# Side-chain changes in a minibinder against KhpA

Target, the RNA-binding protein KhpA from Chlamydiota (possibly one domain of it): MKEFIAYIIKNIVDSPEEVNVQVIDNQKETTVEVRVSANDVAKVVGRQGRTIRSLRIIVGAIGARFNCRVRVEVL

Starting binder, 76 residues: SLRNAVRELYREEVKDEELANEVIEEFKKADTLDEIINVFMNKIRELKEKKGLSKEETDDLLHELIAAVAYYLIFQ

Co-folded model of the target and the binder:
């Protein structure tokens, strides 16, 4: 999952070398933490939140398929 | 709900249902999460190798691919 989300984000941002994705798993919930260059935060969000919404949906779909509650945080 | 969100994303982002169906058929051949991820990454690589696409067209195709995969995961 980590490599997958990082690959998507690297295709969106201007500074792919600064992309860091961490997956933090606890007993109840998995959190995907996304870190990008400060200049790329707006690109991860997208106009009117289009891109972050798509990211949250695909991450949630993966979680649902594999019985895991997953959420995304952009830091 | 997630099902409604996925349905809406598919409706908004999928312009080429033939492409979406091709992607979904490839995912049907995958049995594990790792195989699903590999199919998706291969499709992104193919998208990046397409010539003559603007930045905007490439971004739209990426969102379309994301929507197709999400739809497969939830409804297939």
């Amino acid at each position: 999952m980590k490599e997958f989300i990082a690959y998507i984000i690297k295709n969106i941002v201007d500074s792919p070398e600064e992309v860091n994705v961490q997956v933090i798993d606890n007993q109840k919930e998995t959190t995907v933490e996304v870190r990008v260059s400060a200049n790329d935060v707006a690109k991860v969000v997208g106009r009117q939140g289009r891109t972050i919404r798509s990211l949250r949906i695909i991450v949630g779909a993966i979680g649902a398929r594999f019985n895991c509650r997953v959420r995304v945080e952009v830091l | 709900s997630l099902r409604n969100a996925v349905r809406e994303l598919y409706r908004e982002e999928v312009k080429d249902e033939e492409l979406a169906n091709e992607v979904i058929e490839e995912f049907k051949k995958a049995d594990t999460l790792d195989e699903i991820i590999n199919v998706f990454m291969n499709k992104i690589r193919e998208l990046k190798e397409k010539k003559g696409l603007s930045k905007e067209e490439t971004d739209d195709l990426l969102h379309e691919l994301i929507a197709a995969v999400a739809y497969y995961l939830i409804f297939q």

The site on the target was mostly helical. It offered hydrophobic surface at Phe4, Tyr7, Ile8 and Ile12, and again at Ile57, Ile58, Ala61, Ile62 and Phe66, with positive charges at Arg50, Arg53 and Arg65. The binder met it with helices 1, 3 and 4.

All structures and binding effects here were computed with a model, not measured. Each trial was built on the best design so far, the incumbent, and compared with it. Below, target residues are labelled as such, and all others are the binder's.

## Helices 1 and 3 against the target's hydrophobic surface

Trial 1 changed Ile37 to Glu in helix 3, where the isoleucine had rested against target Phe4. The change increased the binder's predicted affinity, and this variant became the incumbent. Glu37 kept the contact with that ring and added a hydrogen bond to the backbone of target Met1. The position probably lay at the edge of the interface, where a polar side chain could suit better than a purely hydrophobic one.

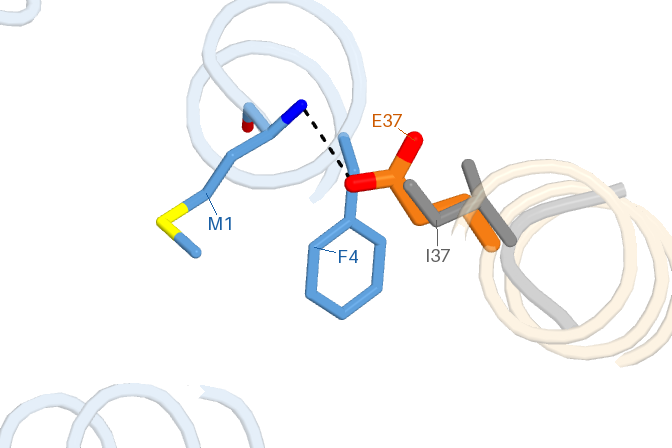
Ile37 to Glu beside target Met1 and Phe4, with the old side chain gray, the new one orange and target residues blue. These views use one predicted model apiece and draw its polar contacts as dashes; the text goes by what most predictions agree on, which may be fewer bonds.

Trial 2 combined Leu9 to Phe with Ile36 to Met. Leu9, in helix 1, had touched target Ser54 and Ile57, while Ile36 had touched target Phe66. The predicted outcome was a loss of affinity, so neither change was kept. Both new residues retained those partners, but contacts disappeared elsewhere, including Ala5 with target Ile57 and Phe40 with target Ile58. The new shapes may have disturbed the fit, though neither change was tested alone.

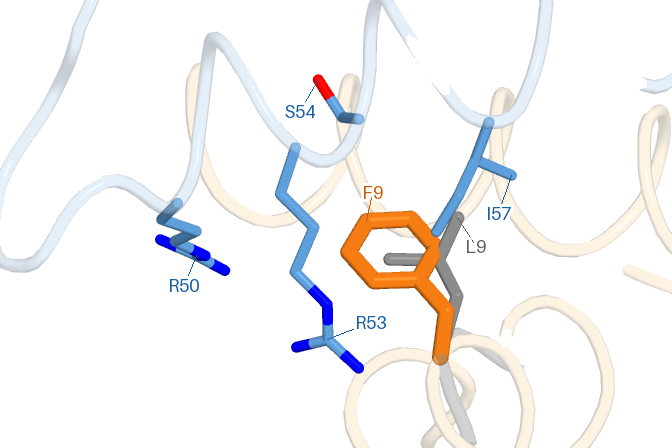
Leu9 to Phe, with target Arg50, Arg53, Ser54 and Ile57.

Trial 3 changed Glu37 to Asp and Phe40 to Pro. Glu37 had engaged target Met1 and Phe4, and Phe40 had lain against target Phe4 and Ile58. The modelled effect on binding was strongly detrimental. Asp37 now met target Glu3 and the backbone of target Phe4, while Pro40 touched only target Phe4. Proline removes the large ring and cannot donate a helical hydrogen bond, which made it a plausible culprit, but the aspartate may have contributed.

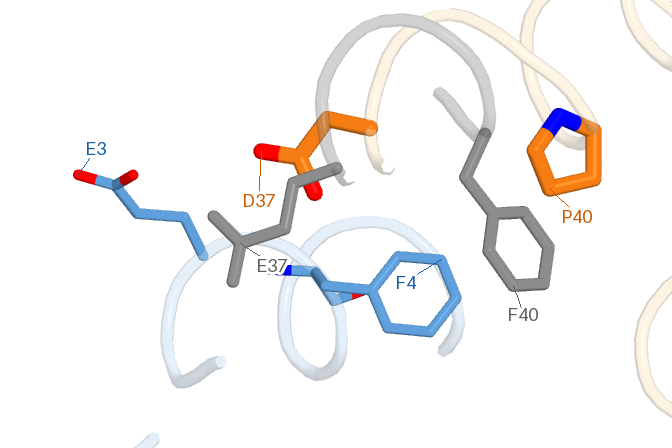
Glu37 to Asp and Phe40 to Pro near target Glu3 and Phe4, with the old binder laid onto the new pose.

## Around target Tyr7 and Ala61

Trial 4 paired Arg45 to Phe in helix 3 with Ile74 to Arg in helix 4. Arg45 had only grazed target Tyr7, whereas Ile74 had sat on target Ala61. Together the changes sharply decreased predicted affinity. Phe45 hardly engaged the tyrosine either, and Arg74 merely brushed target Ala64. Trading a hydrophobic contact for an unpaired charge may have been costly, although the two effects could not be separated.

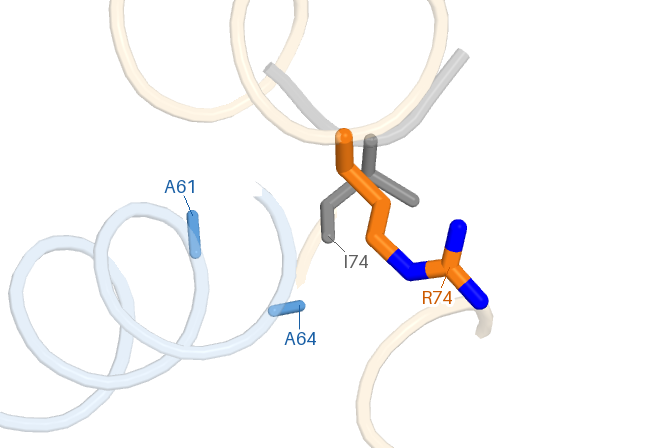
Ile74 to Arg, with target Ala61 and Ala64.

Trial 5 brought together Glu37 to Asp and Ile74 to Arg, replacing the residue beside target Met1 and Phe4 and the one on target Ala61. The prediction was a large loss of affinity. Asp37 sat near the like charge of target Glu3, and Arg74 made only glancing contact with target Ile57. The binder shifted, and helix 1 lost its packing against target Ile57 and Gly60. Repulsion and lost hydrophobic contact were both plausible causes, but neither was isolated.

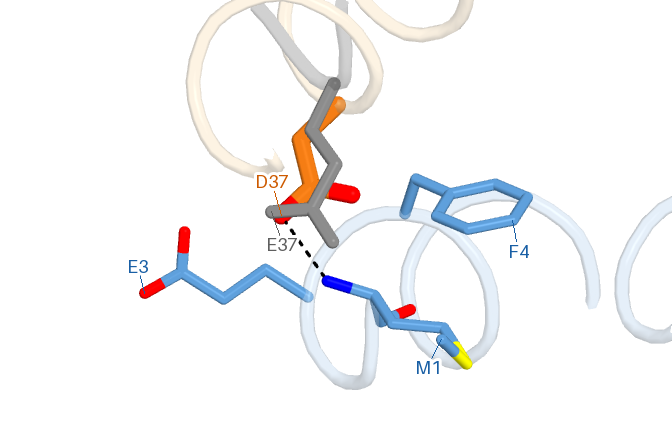
Glu37 to Asp, with target Met1, Glu3 and Phe4.

Trial 6 changed Arg45 to Asp, at the position that had scarcely reached target Tyr7. The computed effect on binding was favorable, and Asp45 joined Glu37 in the incumbent. The aspartate packed against the tyrosine and hydrogen-bonded to it. Phe40 and Met41 also gained interactions with that residue, although a few contacts were lost elsewhere. A short hydrogen-bond acceptor apparently suited the tyrosine better than a long, flexible cation.

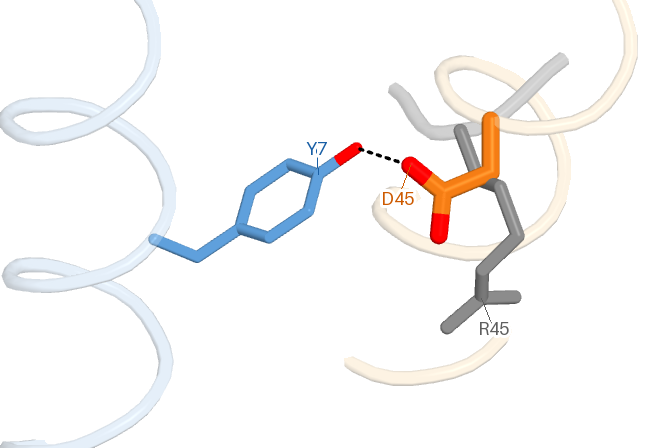
Arg45 to Asp, with target Tyr7.

## Along helix 4

Trial 7 changed Leu73 to Phe. The leucine had nestled among target Ala61, Ile62 and Arg65, with a backbone hydrogen bond to the arginine. The change decreased predicted affinity. Phe73 kept all of these contacts, but neighboring Tyr72 lost a hydrogen bond to target Arg65, and Asp59 lost its salt bridge to target Arg50. The ring was probably too bulky to fit without unsettling the helix.

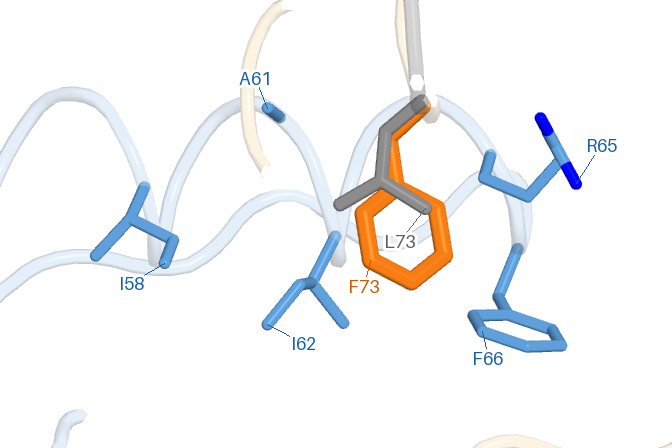
Leu73 to Phe, with target Ile58, Ala61, Ile62, Arg65 and Phe66.

Trial 8 changed Leu62 to Ile, where the leucine had leaned on target Asn11. The predicted outcome was essentially no change in affinity, so Leu62 stayed. Isoleucine made the same contact, suggesting that branching mattered little here.

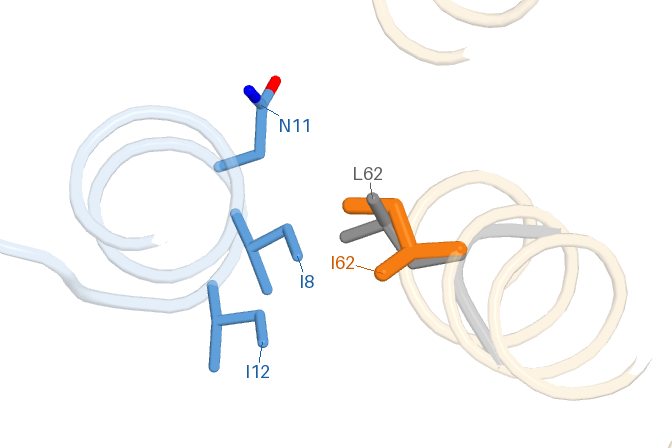
Leu62 to Ile, with target Ile8, Asn11 and Ile12.

Trial 9 changed His63 to Glu. The histidine had touched target Arg50 and Thr51 and hydrogen-bonded to the threonine. The modelled effect on binding was detrimental. Glu63 hydrogen-bonded to target Thr51 and Ser54, but formed no salt bridge with target Arg50, and Asp59 lost its own. Another carboxylate close to Asp59 and Asp60 may have cost more than the extra hydrogen bond repaid.

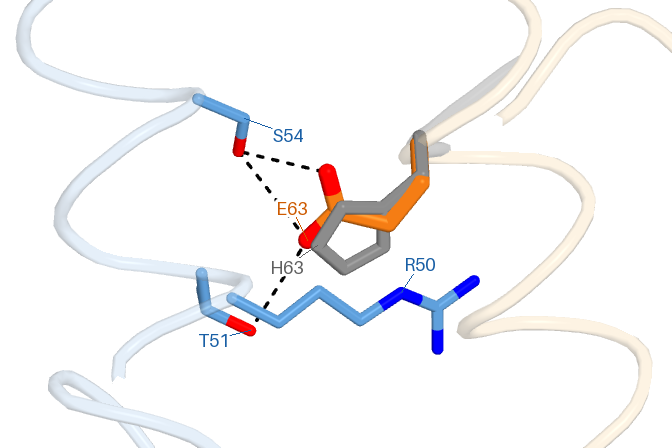
His63 to Glu, with target Arg50, Thr51 and Ser54.

Trial 10 changed Leu73 to Gln, again at the contact with target Ala61, Ile62 and Arg65. This greatly decreased predicted affinity. Gln73 still touched the alanine and hydrogen-bonded to the arginine, but both it and Leu33 were now out of contact with target Ile62. Taken with the phenylalanine result, this suggested a need for a hydrophobic side chain of about leucine's size.

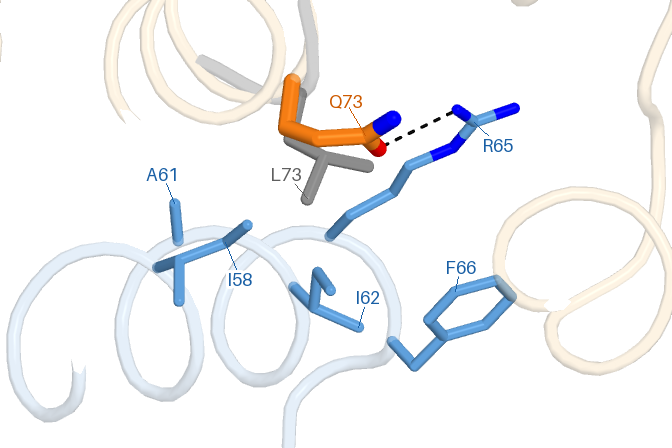
Leu73 to Gln, with target Ile58, Ala61, Ile62, Arg65 and Phe66.

## Nonpolar positions across the binding face

Trial 11 changed Leu33 to His in helix 3, where the leucine had covered target Ile62 and Phe66. The prediction was a loss of affinity. His33 reached only the phenylalanine, and its flat, polar ring was probably a poorer match for this oily patch.

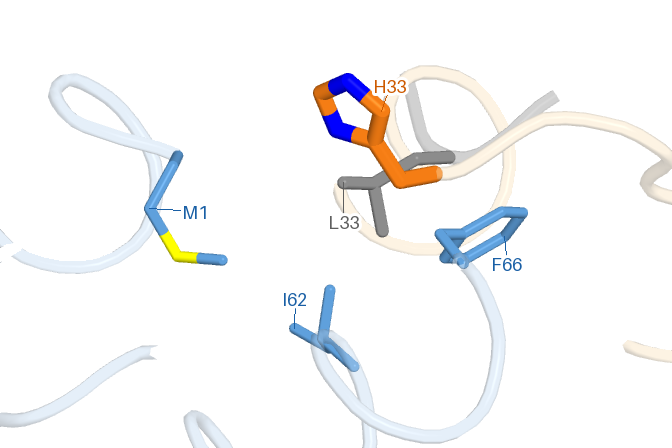
Leu33 to His, with target Met1, Ile62 and Phe66.

Trial 12 changed Val6 to Arg in helix 1, where the valine had made only faint contact with target Ile57. The computed effect on binding was severely detrimental. The complex could not be placed reliably, so there were no new contacts to interpret. A long, charged side chain may have found no room there, either against the target or within the binder's own fold.

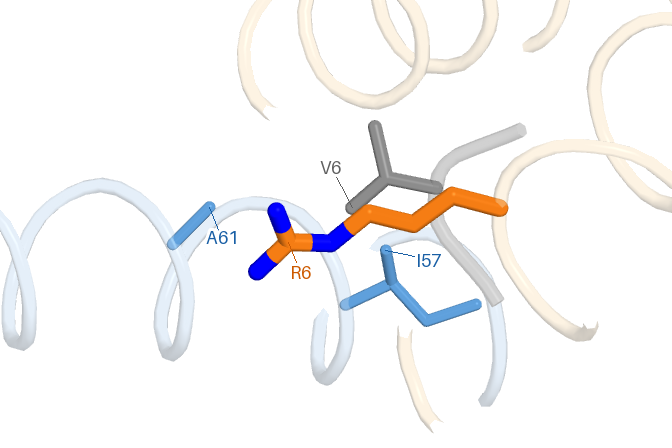
Val6 to Arg, with target Ile57 and Ala61.

Trial 13 changed Met41 to Glu in helix 3. The methionine had spanned target Phe4 and Tyr7, with a backbone hydrogen bond to the latter. The change steeply decreased predicted affinity. Glu41 held on to the tyrosine but lost the phenylalanine, and Asp45 no longer packed against target Tyr7. The likely problem was a charge placed where two aromatic rings had been covered by a nonpolar chain.

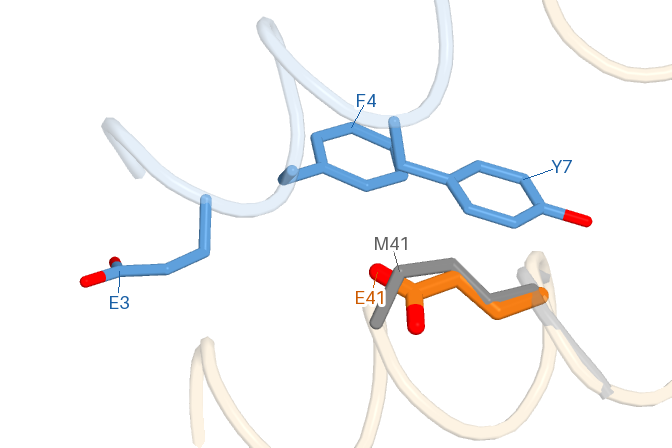
Met41 to Glu, with target Glu3, Phe4 and Tyr7.

Trial 14 combined Ile44 to Val in helix 3 with Val69 to Met in helix 4. The old residues had touched target Tyr7 and Ile58, respectively. The predicted outcome was a gain of affinity, and both changes entered the incumbent. Val44 kept the tyrosine contact, while Met69 reached target Phe4, Ile58 and Ile62. Methionine plausibly filled space between the target's helices, but the gain could only be assigned to the pair.

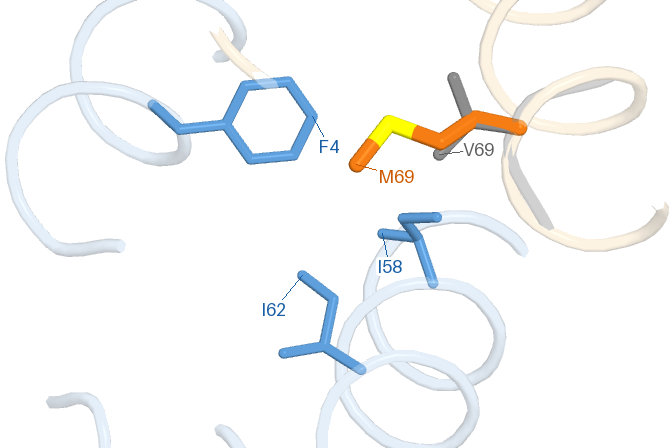
Val69 to Met, with target Phe4, Ile58 and Ile62.

## The borders of the hydrophobic patch

Trial 15 changed Glu37 to Ser, replacing the residue that had touched target Phe4 and bonded to the backbone of target Met1. The modelled effect on binding was about neutral, and Glu37 stayed. Serine kept the ring contact without the hydrogen bond. That bond therefore seemed dispensable, and the earlier benefit may have come mainly from replacing isoleucine with something polar.

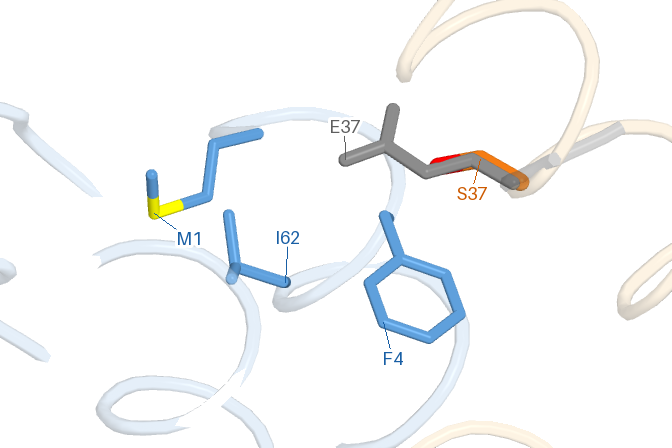
Glu37 to Ser, with target Met1, Phe4 and Ile62.

Trial 16 paired Val44 to Phe with Thr58 to Gln. Val44 had rested on target Tyr7, and Thr58, in helix 4, had just skimmed target Asn11. The changes did not appreciably alter predicted affinity and were not kept. Phe44 reached both of those target residues, while Gln58 found no consistent partner. The added contact may have been offset by the loss of salt bridges from Lys55 to target Asp14 and from Asp59 to target Arg50.

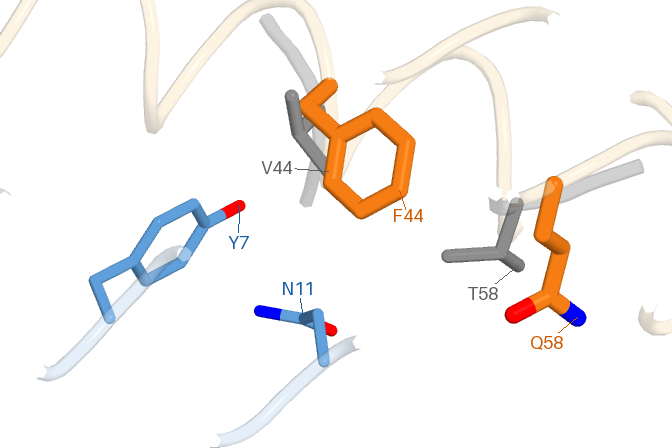
Val44 to Phe and Thr58 to Gln, with target Tyr7 and Asn11.

Trial 17 changed His63 to Leu, where the histidine had lain against target Arg50 and hydrogen-bonded to target Thr51. The prediction was no real change in affinity, so His63 remained. Leucine touched only the arginine, and small contacts rearranged elsewhere. The hydrogen bond appeared optional, which supported charge as the trouble with glutamate here.

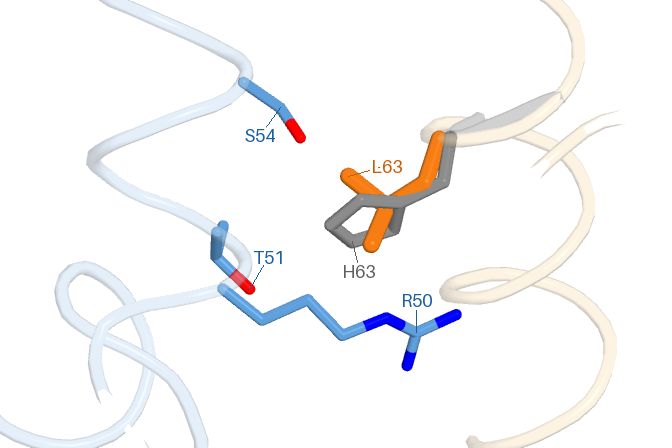
His63 to Leu, with target Arg50, Thr51 and Ser54.

Trial 18 changed Leu33 to Met, at the contact with target Ile62 and Phe66. The computed effect on binding was roughly neutral, and Leu33 was retained. Methionine kept both partners and added target Arg65, while Tyr72 and Leu73 gave up packing against that arginine. This looked like an even trade, with the hydrophobic patch still covered.

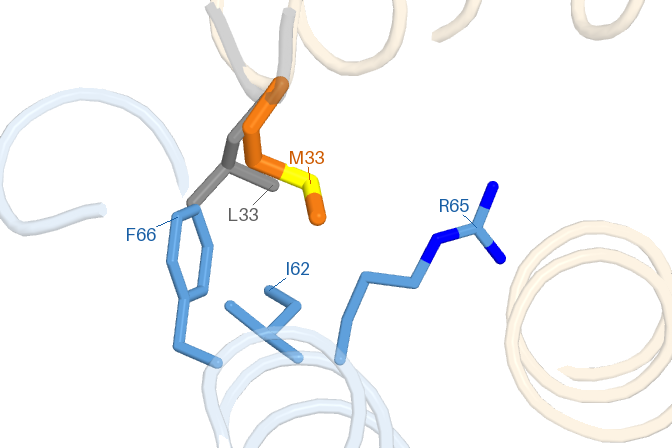
Leu33 to Met, with target Ile62, Arg65 and Phe66.

## The whole interface

The best design came from trial 14 and carried Ile37 to Glu, Ile44 to Val, Arg45 to Asp and Val69 to Met. Its predicted binding was far better than that of the start, and its interface was modelled with confidence.

Final binder: SLRNAVRELYREEVKDEELANEVIEEFKKADTLDEIENVFMNKVDELKEKKGLSKEETDDLLHELIAAMAYYLIFQ

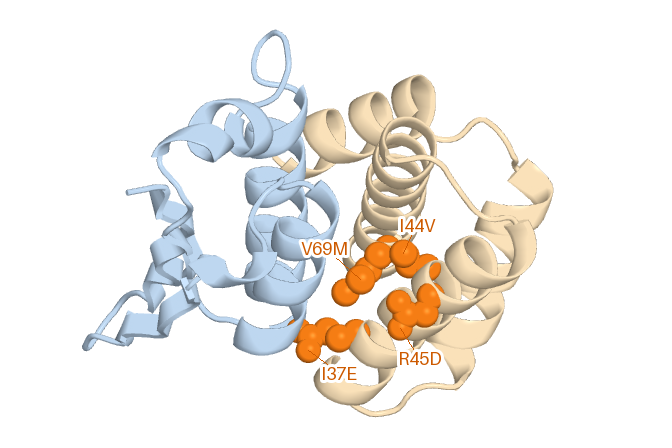
The whole final complex, with the target pale blue, the binder pale orange and side chains that differ from the start as orange spheres.

The predictions favored a continuous hydrophobic face: Phe40 and Met41 over target Phe4 and Tyr7, leucine or methionine at 33 against target Ile62 and Phe66, and leucine at 73 beside target Ala61 and Ile62. Met69, introduced together with Val44, extended that face, and Ile66 and Ile74 also belonged to it.

At the borders they favored Asp45 as a partner for target Tyr7, and glutamate or serine at 37. Position 62 accepted leucine or isoleucine, and 63 accepted histidine or leucine. Glu12, Glu13, Asp59 and Asp60 paired with target Arg53 or Arg50, and Lys55 with target Asp14, although these binder positions were never varied.

The predictions argued against arginine at 6, glutamate at 41 or 63, histidine at 33, and glutamine or phenylalanine at 73. Pro40, Asp37, Arg74, Phe45, Phe9 and Met36 appeared only in unfavorable pairs, so the case against each was less certain. Overall, the predictions favored keeping KhpA's hydrophobic surface covered by well-fitted nonpolar side chains and leaving charges at the edges.